# Fitting a nanobody to a helical HPt surface

How does a binder cover exposed hydrophobic side chains while accommodating the polar groups beside them? This site on an HPt domain-containing protein from Pedobacter poses that problem, with aromatic and aliphatic residues on its helices and acidic ones close by. All structures and binding effects here are computed rather than measured, and may be mistaken.

Target sequence: MPQPNSYTAPEYEYIDLSYIETLSNGDLAFEKEIVEIFIDQILEDLHLLNTNFNEGNFNQLKQSAHYMLPSISILGLENKLKTELEALDTLDAPYKILKKHVHTITMVCQKARKEAISLVHTL

Starting nanobody: QLQLVESGGGLVQAGGSMRLSCAASRNFGGLLMGWHRQAPGKQRELVAKIYRTGTSYADSVKGRFTISRDNTKNTVYLQMNSLKVEDTAVYYCAATFVHTTETYWGQGTQVTVSS

Backbone model:
């Protein structure tokens, strides 16, 4: 039996593994592959998001935010980014506020990516 | 609305090979795709799943079955080698939208492995 103070749960600030554990159905090799996919995919997602914002392509910005929902959801980031994602979905915030939200999404996903890299080394 | 159409099933001798196909009516890049099977009188069971390039297999088919995808054709494949009589089942394609957890099913294709 595990010792009373032995705890294997990760101490991550941003990522949450509960959903990926549901998708993997206990297959740890599959979990590792999916986390590795997130590490690469989130960079492409963030590049597209920021490119569309910087070029003023706000309908495409909304679409790029929707496109990243699988990546965001798979490591449990959706609750941390709810305000930002809703703002991009409606596009009714001032430009300065949208810029702040795109920055927040970028920063949170970059921090999550660093945590995901650390996680892969323990799997 | 997502539609899934399986094909490629039929009769095969034990030890033989067969490839199943599942064509999706739209892009599935953000979907978890899978193959399930249901033998007569048994519960439906997962056979294989794929998310982007990541794959997972039931122990009973590991080393014999390979799941793959062709994103340009919106098609997922199940290559089945070294088939056994116990592989006889209706095989279903499934697609899960990761962010909503909604799962869509095909109508199934029969695979019969004769001894």
């Amino acid at each position: 039996m595990p010792q009373p103070n032995s705890y294997t749960a990760p101490e991550y600030e941003y990522i949450d593994l509960s959903y990926i554990e549901t998708l993997s159905n206990g297959d740890l090799a599959f979990e590792k592959e999916i986390v590795e996919i997130f590490i690469d995919q989130i960079l492409e997602d963030l590049h597209l998001l920021n490119t569309n914002f910087n070029e003023g392509n706000f309908n495409q910005l909304k679409q790029s935010a929707h496109y990243m929902l699988p990546s965001i959801s798979i490591l449990g980031l959706e609750n941390k980014l709810k305000t930002e994602l809703e703002a991009l979905d409606t596009l009714d915030a001032p430009y300065k506020i949208l810029k702040k939200h795109v920055h927040t999404i970028t920063m949170v996903c970059q921090k999550a990516r660093k945590e995901a890299i650390s996680l892969v080394h323990t799997l | 609305q997502l539609q899934l159409v399986e094909s490629g099933g039929g009769l095969v001798q034990a030890g033989g090979s067969m490839r199943l196909s599942c064509a999706a009516s739209r892009n599935f890049g953000g979907l978890l795709m899978g193959w399930h099977r249901q033998a007569p009188g048994k519960q439906r069971e997962l056979v294989a799943k794929i998310y982007r390039t990541g794959t997972s297999y039931a122990d009973s088919v590991k080393g014999r079955f390979t799941i793959s995808r062709d994103n340009t054709k919106n098609t997922v494949y199940l290559q089945m080698n070294s088939l056994k009589v116990e592989d006889t089942a209706v095989y279903y394609c499934a697609a899960t939208f990761v962010h909503t957890t909604e799962t869509y099913w095909g109508q199934g294709t029969q695979v019969t492995v004769s001894s």

Numbering runs sequentially along each chain, without an antibody scheme. Every swap is in the binder, and each mutant is compared with the reference, the best design so far. Initially, the binder's CDR2 loop lies around target F30 and I34, and CDR3 around target Y19 and L69.

## G54A and H99A

Q: What happens with alanine at both 54 in CDR2 and 99 in CDR3?

A: The predicted effect is strongly positive, and both swaps enter the reference. G54 only grazes the target, whereas A54 rests against target F30 and E33. A99 keeps histidine's contact with target L69. The added methyl may fill a small gap, but neither swap can be credited alone.

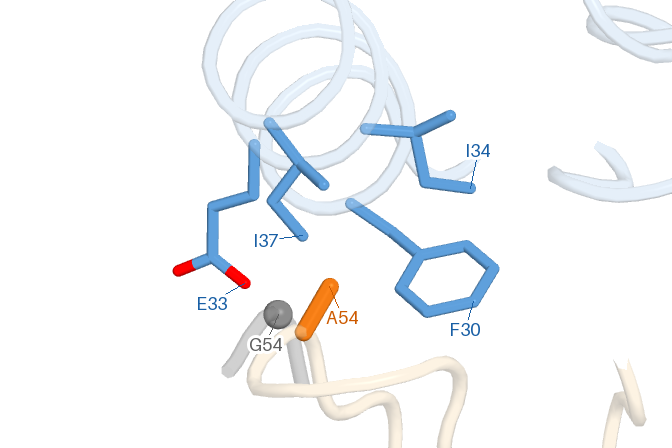
G54A beside target F30, E33, I34 and I37, with the old side chain gray, the new orange and target residues blue. Here and below, any dashes link polar atoms that lie close in one sampled model; a bond that most other predictions lack is treated as absent in the text.

## K49F and S56D

Q: How does CDR2 take phenylalanine at 49 and aspartate at 56?

A: This mutant comes out far behind in the prediction. In the reference, K49 hydrogen-bonds to the backbone of target L23 and S24, and S56 to target D27. Aspartate might repel D27, but the mutant has no reliable pose to inspect.

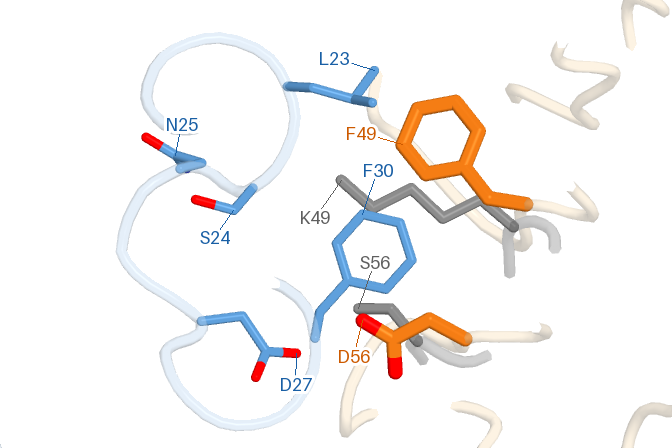
K49F and S56D with target L23, S24, D27 and F30.

## V98Q

Q: Suppose valine 98 in CDR3 becomes glutamine?

A: The predicted effect is negative. The backbone hydrogen bond to target Y19 survives, but packing moves from target P70 and I74 to S73, and binder T55 loses its backbone bond to target E33. A polar amide probably suits that hydrophobic patch less well.

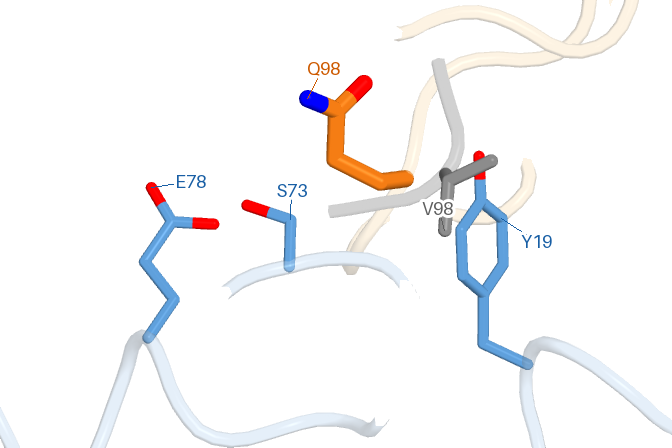
V98Q near target Y19, S73 and E78, with the old binder laid onto the new pose.

## T55I

Q: What if threonine 55 becomes isoleucine?

A: It falls behind in the prediction. T55's backbone bond to target E33 disappears, and I55 merely brushes target F30 and E33. The swap may nudge the loop while offering little packing in return.

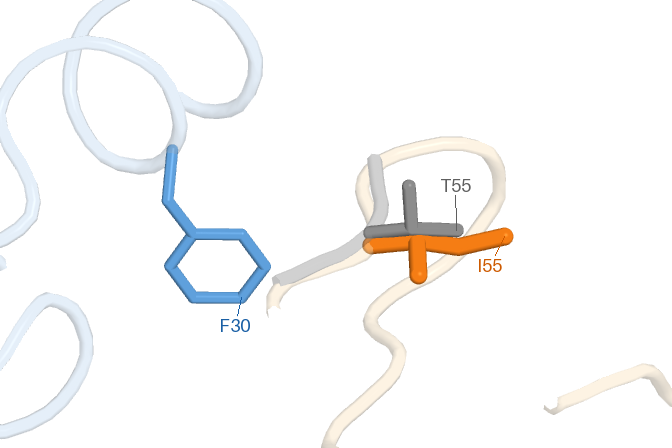
T55I beside target F30.

## F97D

Q: What does trading a CDR3 phenylalanine for aspartate do?

A: The predicted effect is positive, so D97 joins the reference. Either residue scarcely reaches target Y19, and the contacts do not explain the gain.

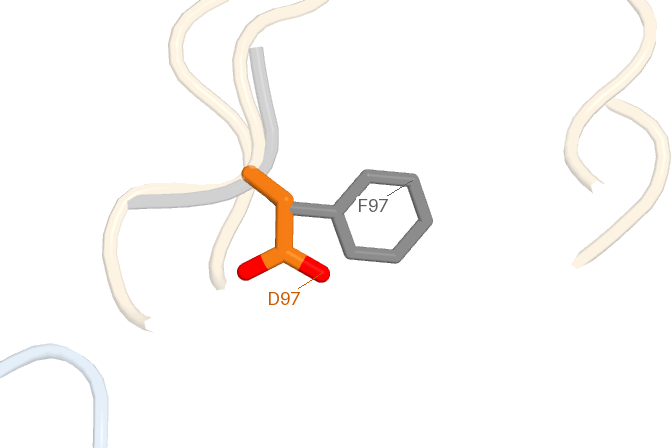
F97D, with no target residue near enough to draw.

## A54L and A99T

Q: How do leucine at 54 and threonine at 99 compare with the alanines?

A: They come out far behind in the prediction. A54 sits against target F30 and E33, and A99 against target L69, but the mutant cannot be placed with confidence. Crowding at either position is plausible.

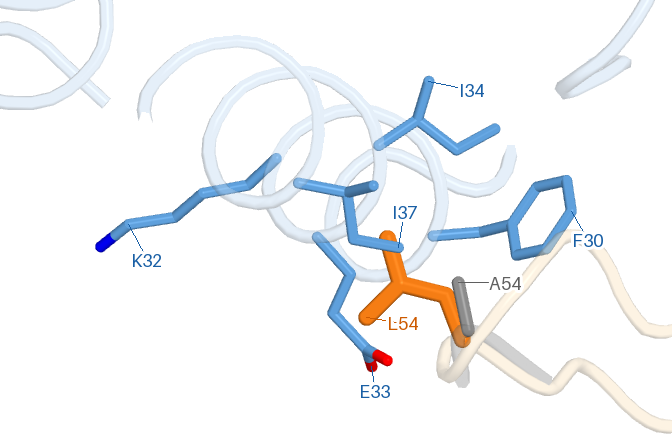
A54L laid onto the earlier design's pose, near target F30, E33, I34 and I37.

## Y51F and R52Q

Q: What follows when CDR2 gives up a hydroxyl at 51 and a charge at 52?

A: The predicted effect is negative. F51 keeps tyrosine's contact with target I74 but loses target I34, while Q52 touches target I37 as arginine does. Reduced packing may matter, although the two swaps cannot be separated.

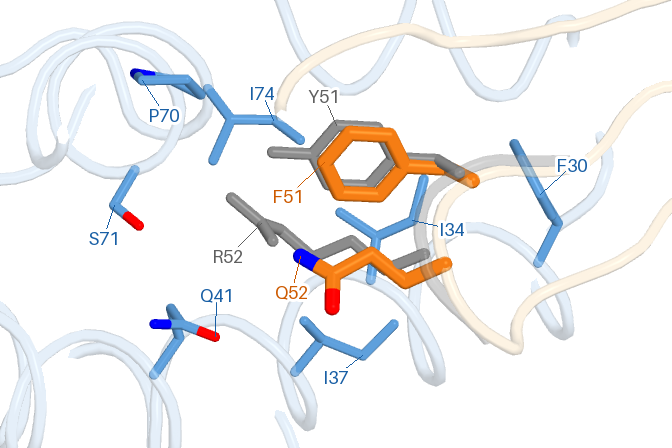
Y51F and R52Q among target I34, I37, Q41 and I74.

## G30V and V98L

Q: What about more hydrocarbon at 30 in CDR1 and at 98?

A: The pair comes out behind in the prediction. V30 meets target Y67 and P70, where glycine barely reaches P70. L98 adds target L23 to valine's contacts, and binder A54 gains target I34. However, binder K49 loses its bond to target S24. The extra bulk may unsettle the fit despite touching more surface.

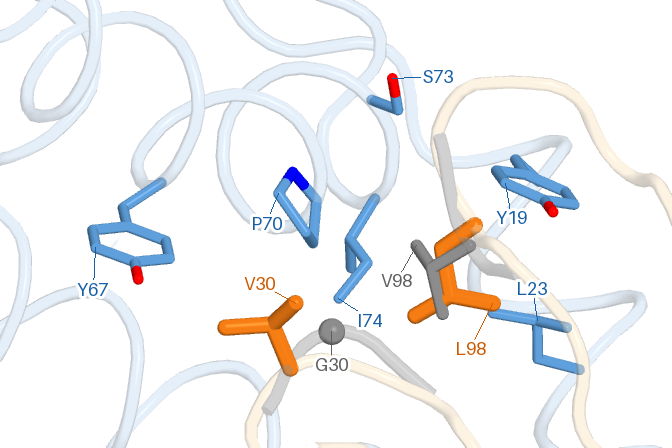
G30V and V98L with target Y19, L23, Y67, P70 and I74.

## K49Y

Q: How does tyrosine fare in place of lysine 49?

A: Its predicted effect is negative. Contact with target F30 remains and binder V98 gains target L23, but the bonds to the target backbone at L23 and S24 vanish. Those bonds need not be the cause, since a bulky ring may simply fit this polar edge poorly.

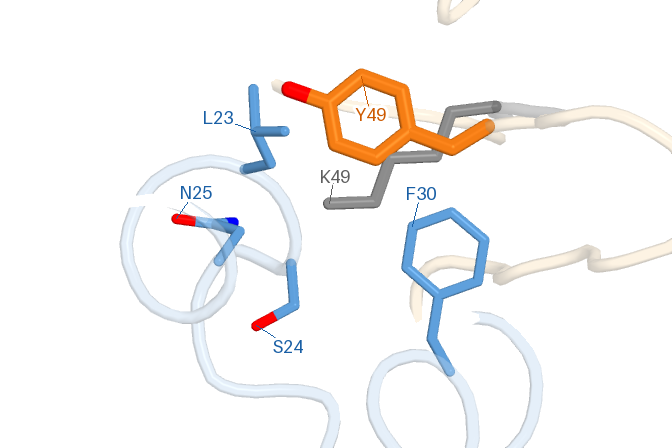
K49Y near target L23, S24, N25 and F30.

## A54M and A99Y

Q: What if 54 and 99 carry methionine and tyrosine?

A: The predicted effect is strongly negative. No dependable pose shows what replaces the alanines' contacts with target F30, E33 and L69. As with leucine and threonine, at least one position seems short of room.

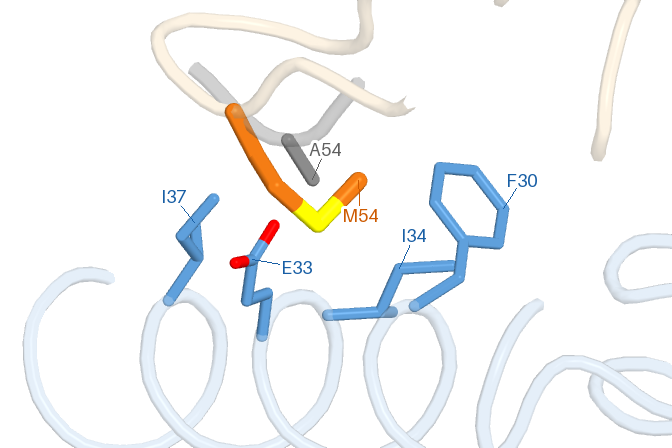
A54M with target F30, E33, I34 and I37.

## T53I and S56P

Q: How does CDR2 respond to isoleucine at 53 and proline at 56?

A: The mutant lands far behind in the prediction, and its pose is uncertain. T53 only skims target E33 and I37, whereas S56 bonds to target D27 and touches F30. Proline lacks serine's hydroxyl and constrains the backbone, making it a likely but unproven cause.

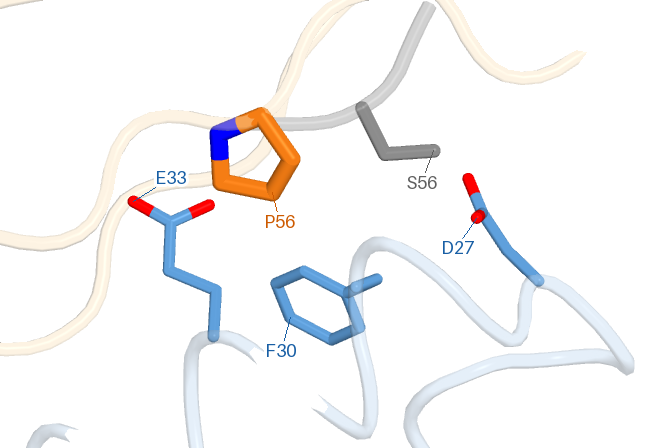
S56P beside target D27, F30 and E33.

## K49L and Y51F

Q: Suppose 49 and 51 both lose their polar tips?

A: The predicted effect is negative. The binder shifts, with L49 trading lysine's hydrogen bonds for packing against target E33, I34 and I37. F51 leaves target I34 for I37, Q41, P70 and S71. Binder H36 and L46 reach target F30, but binder R52 and A54 lose their contacts. The greasier face may favor a different seating.

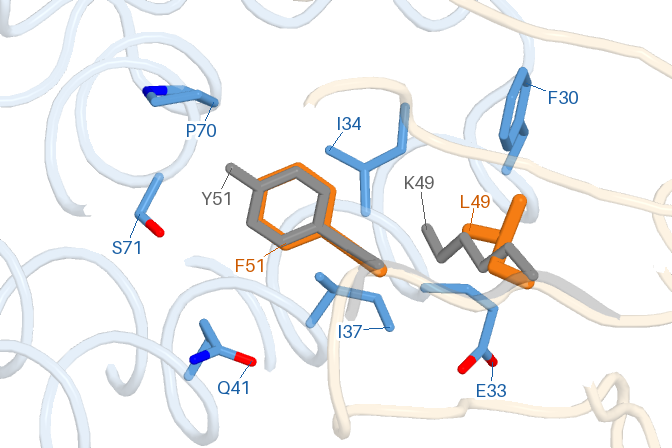
K49L and Y51F near target F30, I34, I37 and P70, with the old binder laid onto the new pose.

## L32M and K49L

Q: And if leucine 49 is paired with methionine at 32 in CDR1?

A: This mutant also comes out behind in the prediction. In a different pose, residue 32 leaves target L23 and F30 for I34, and L49 again lies along target F30, E33, I34 and I37. Both displaced mutants share K49L, which suggests a role without isolating it.

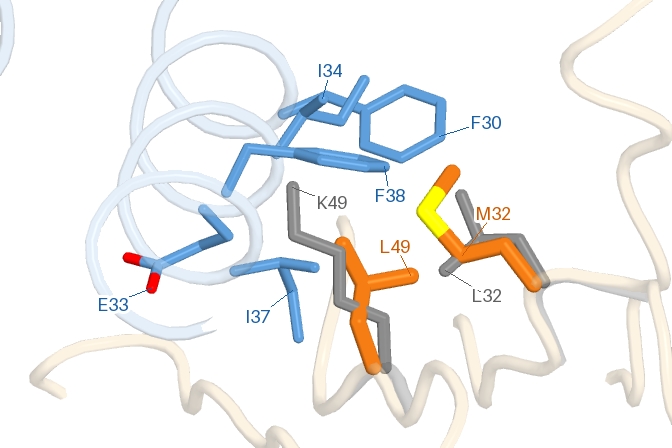
L32M and K49L near target F30, E33, I34 and I37, with the old binder laid onto the new pose.

## K49S

Q: What does a small, polar serine do at 49?

A: The predicted effect is about neutral, and the reference keeps lysine. S49 touches target F30 without bonding to target L23 or S24. Those bonds therefore look dispensable, and the earlier setbacks here may owe more to bulky, hydrophobic replacements.

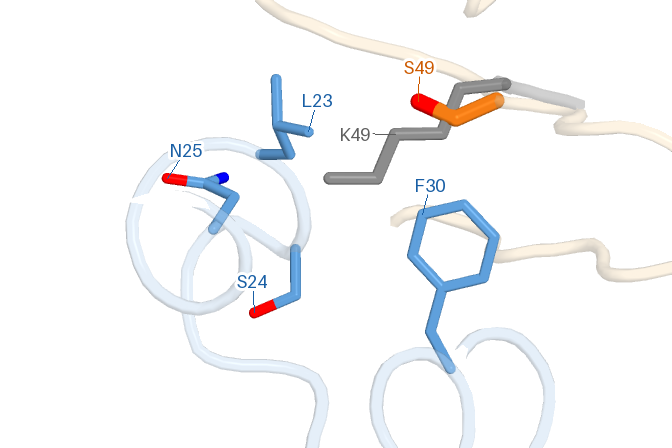
K49S with target L23, S24, N25 and F30.

## G30S and L32P

Q: How does CDR1 take serine at 30 and proline at 32?

A: The pair finishes far behind in the prediction. S30 settles against target P70, while P32 keeps target L23 but loses F30. Binder V98 loses its bond to target Y19, and A99 its contact with target L69. Gains, including a bond from binder R52 to target S71, do not compensate. Proline may distort CDR1 and disturb CDR3.

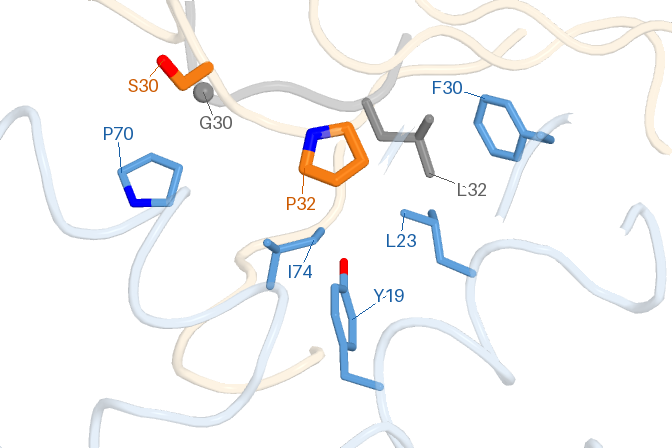
G30S and L32P among target Y19, L23, F30 and P70.

## F28I and T101K

Q: What comes of isoleucine at 28 in CDR1 and lysine at 101 in CDR3?

A: The mutant comes out ahead in the prediction and becomes the reference. K101 keeps threonine's packing against target Y19 and adds a salt bridge to target E78. Binder R52 gains target Q41, while V98 stops packing against target Y19. Residue 28 makes no steady target contact in either form, so the salt bridge is the likelier explanation, though it is not tested alone.

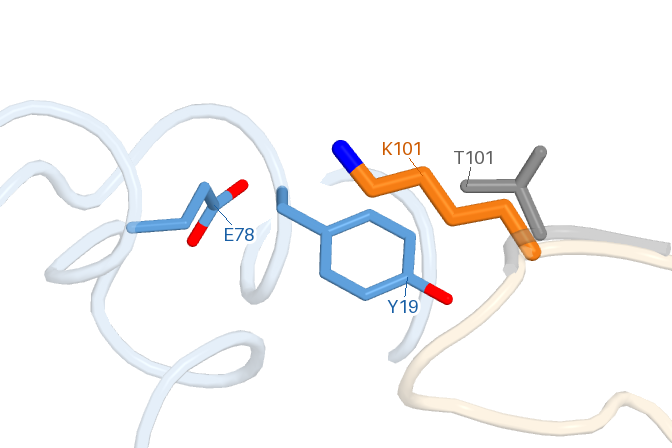
T101K beside target Y19 and E78.

## The resulting design

The best design overall carries F28I, G54A, F97D, H99A and T101K. It comes out far ahead of the start in the prediction, with a confidently modelled interface.

Final sequence: QLQLVESGGGLVQAGGSMRLSCAASRNIGGLLMGWHRQAPGKQRELVAKIYRTATSYADSVKGRFTISRDNTKNTVYLQMNSLKVEDTAVYYCAATDVATKETYWGQGTQVTVSS

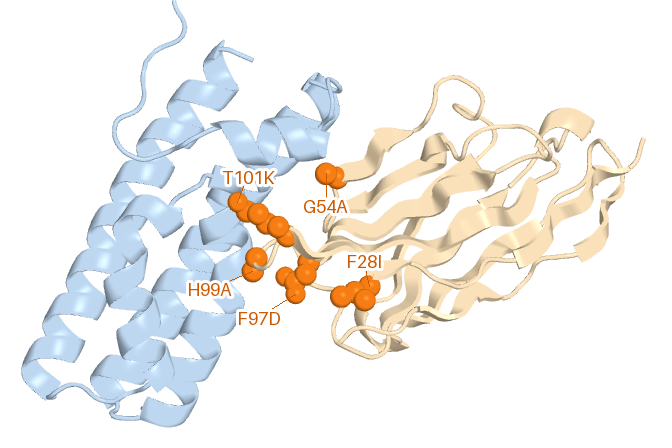
The final complex, with the target pale blue, the binder pale orange and side chains that differ from the start as orange spheres.

## What this target wants

The predictions favor a hydrophobic center, with binder L32 against target L23 and F30, Y51 against target I34 and I74, and V98 against target P70 and I74, its backbone bonded to target Y19. Alanines at binder 54 and 99 fare best among the pairs tried.

Around that center, they favor polar side chains: S56 bonding to target D27, R52 lying along target I37 and Q41, K101 pairing with target E78, and lysine or serine at binder 49. Aspartate is preferred to phenylalanine at 97, for unclear reasons.

They disfavor large hydrophobic residues at 49, isoleucine at 55 and glutamine at 98. On the evidence of paired swaps only, they also discourage enlarging 54 and 99, adding bulk at 30 and 98, and placing proline at 32 or 56.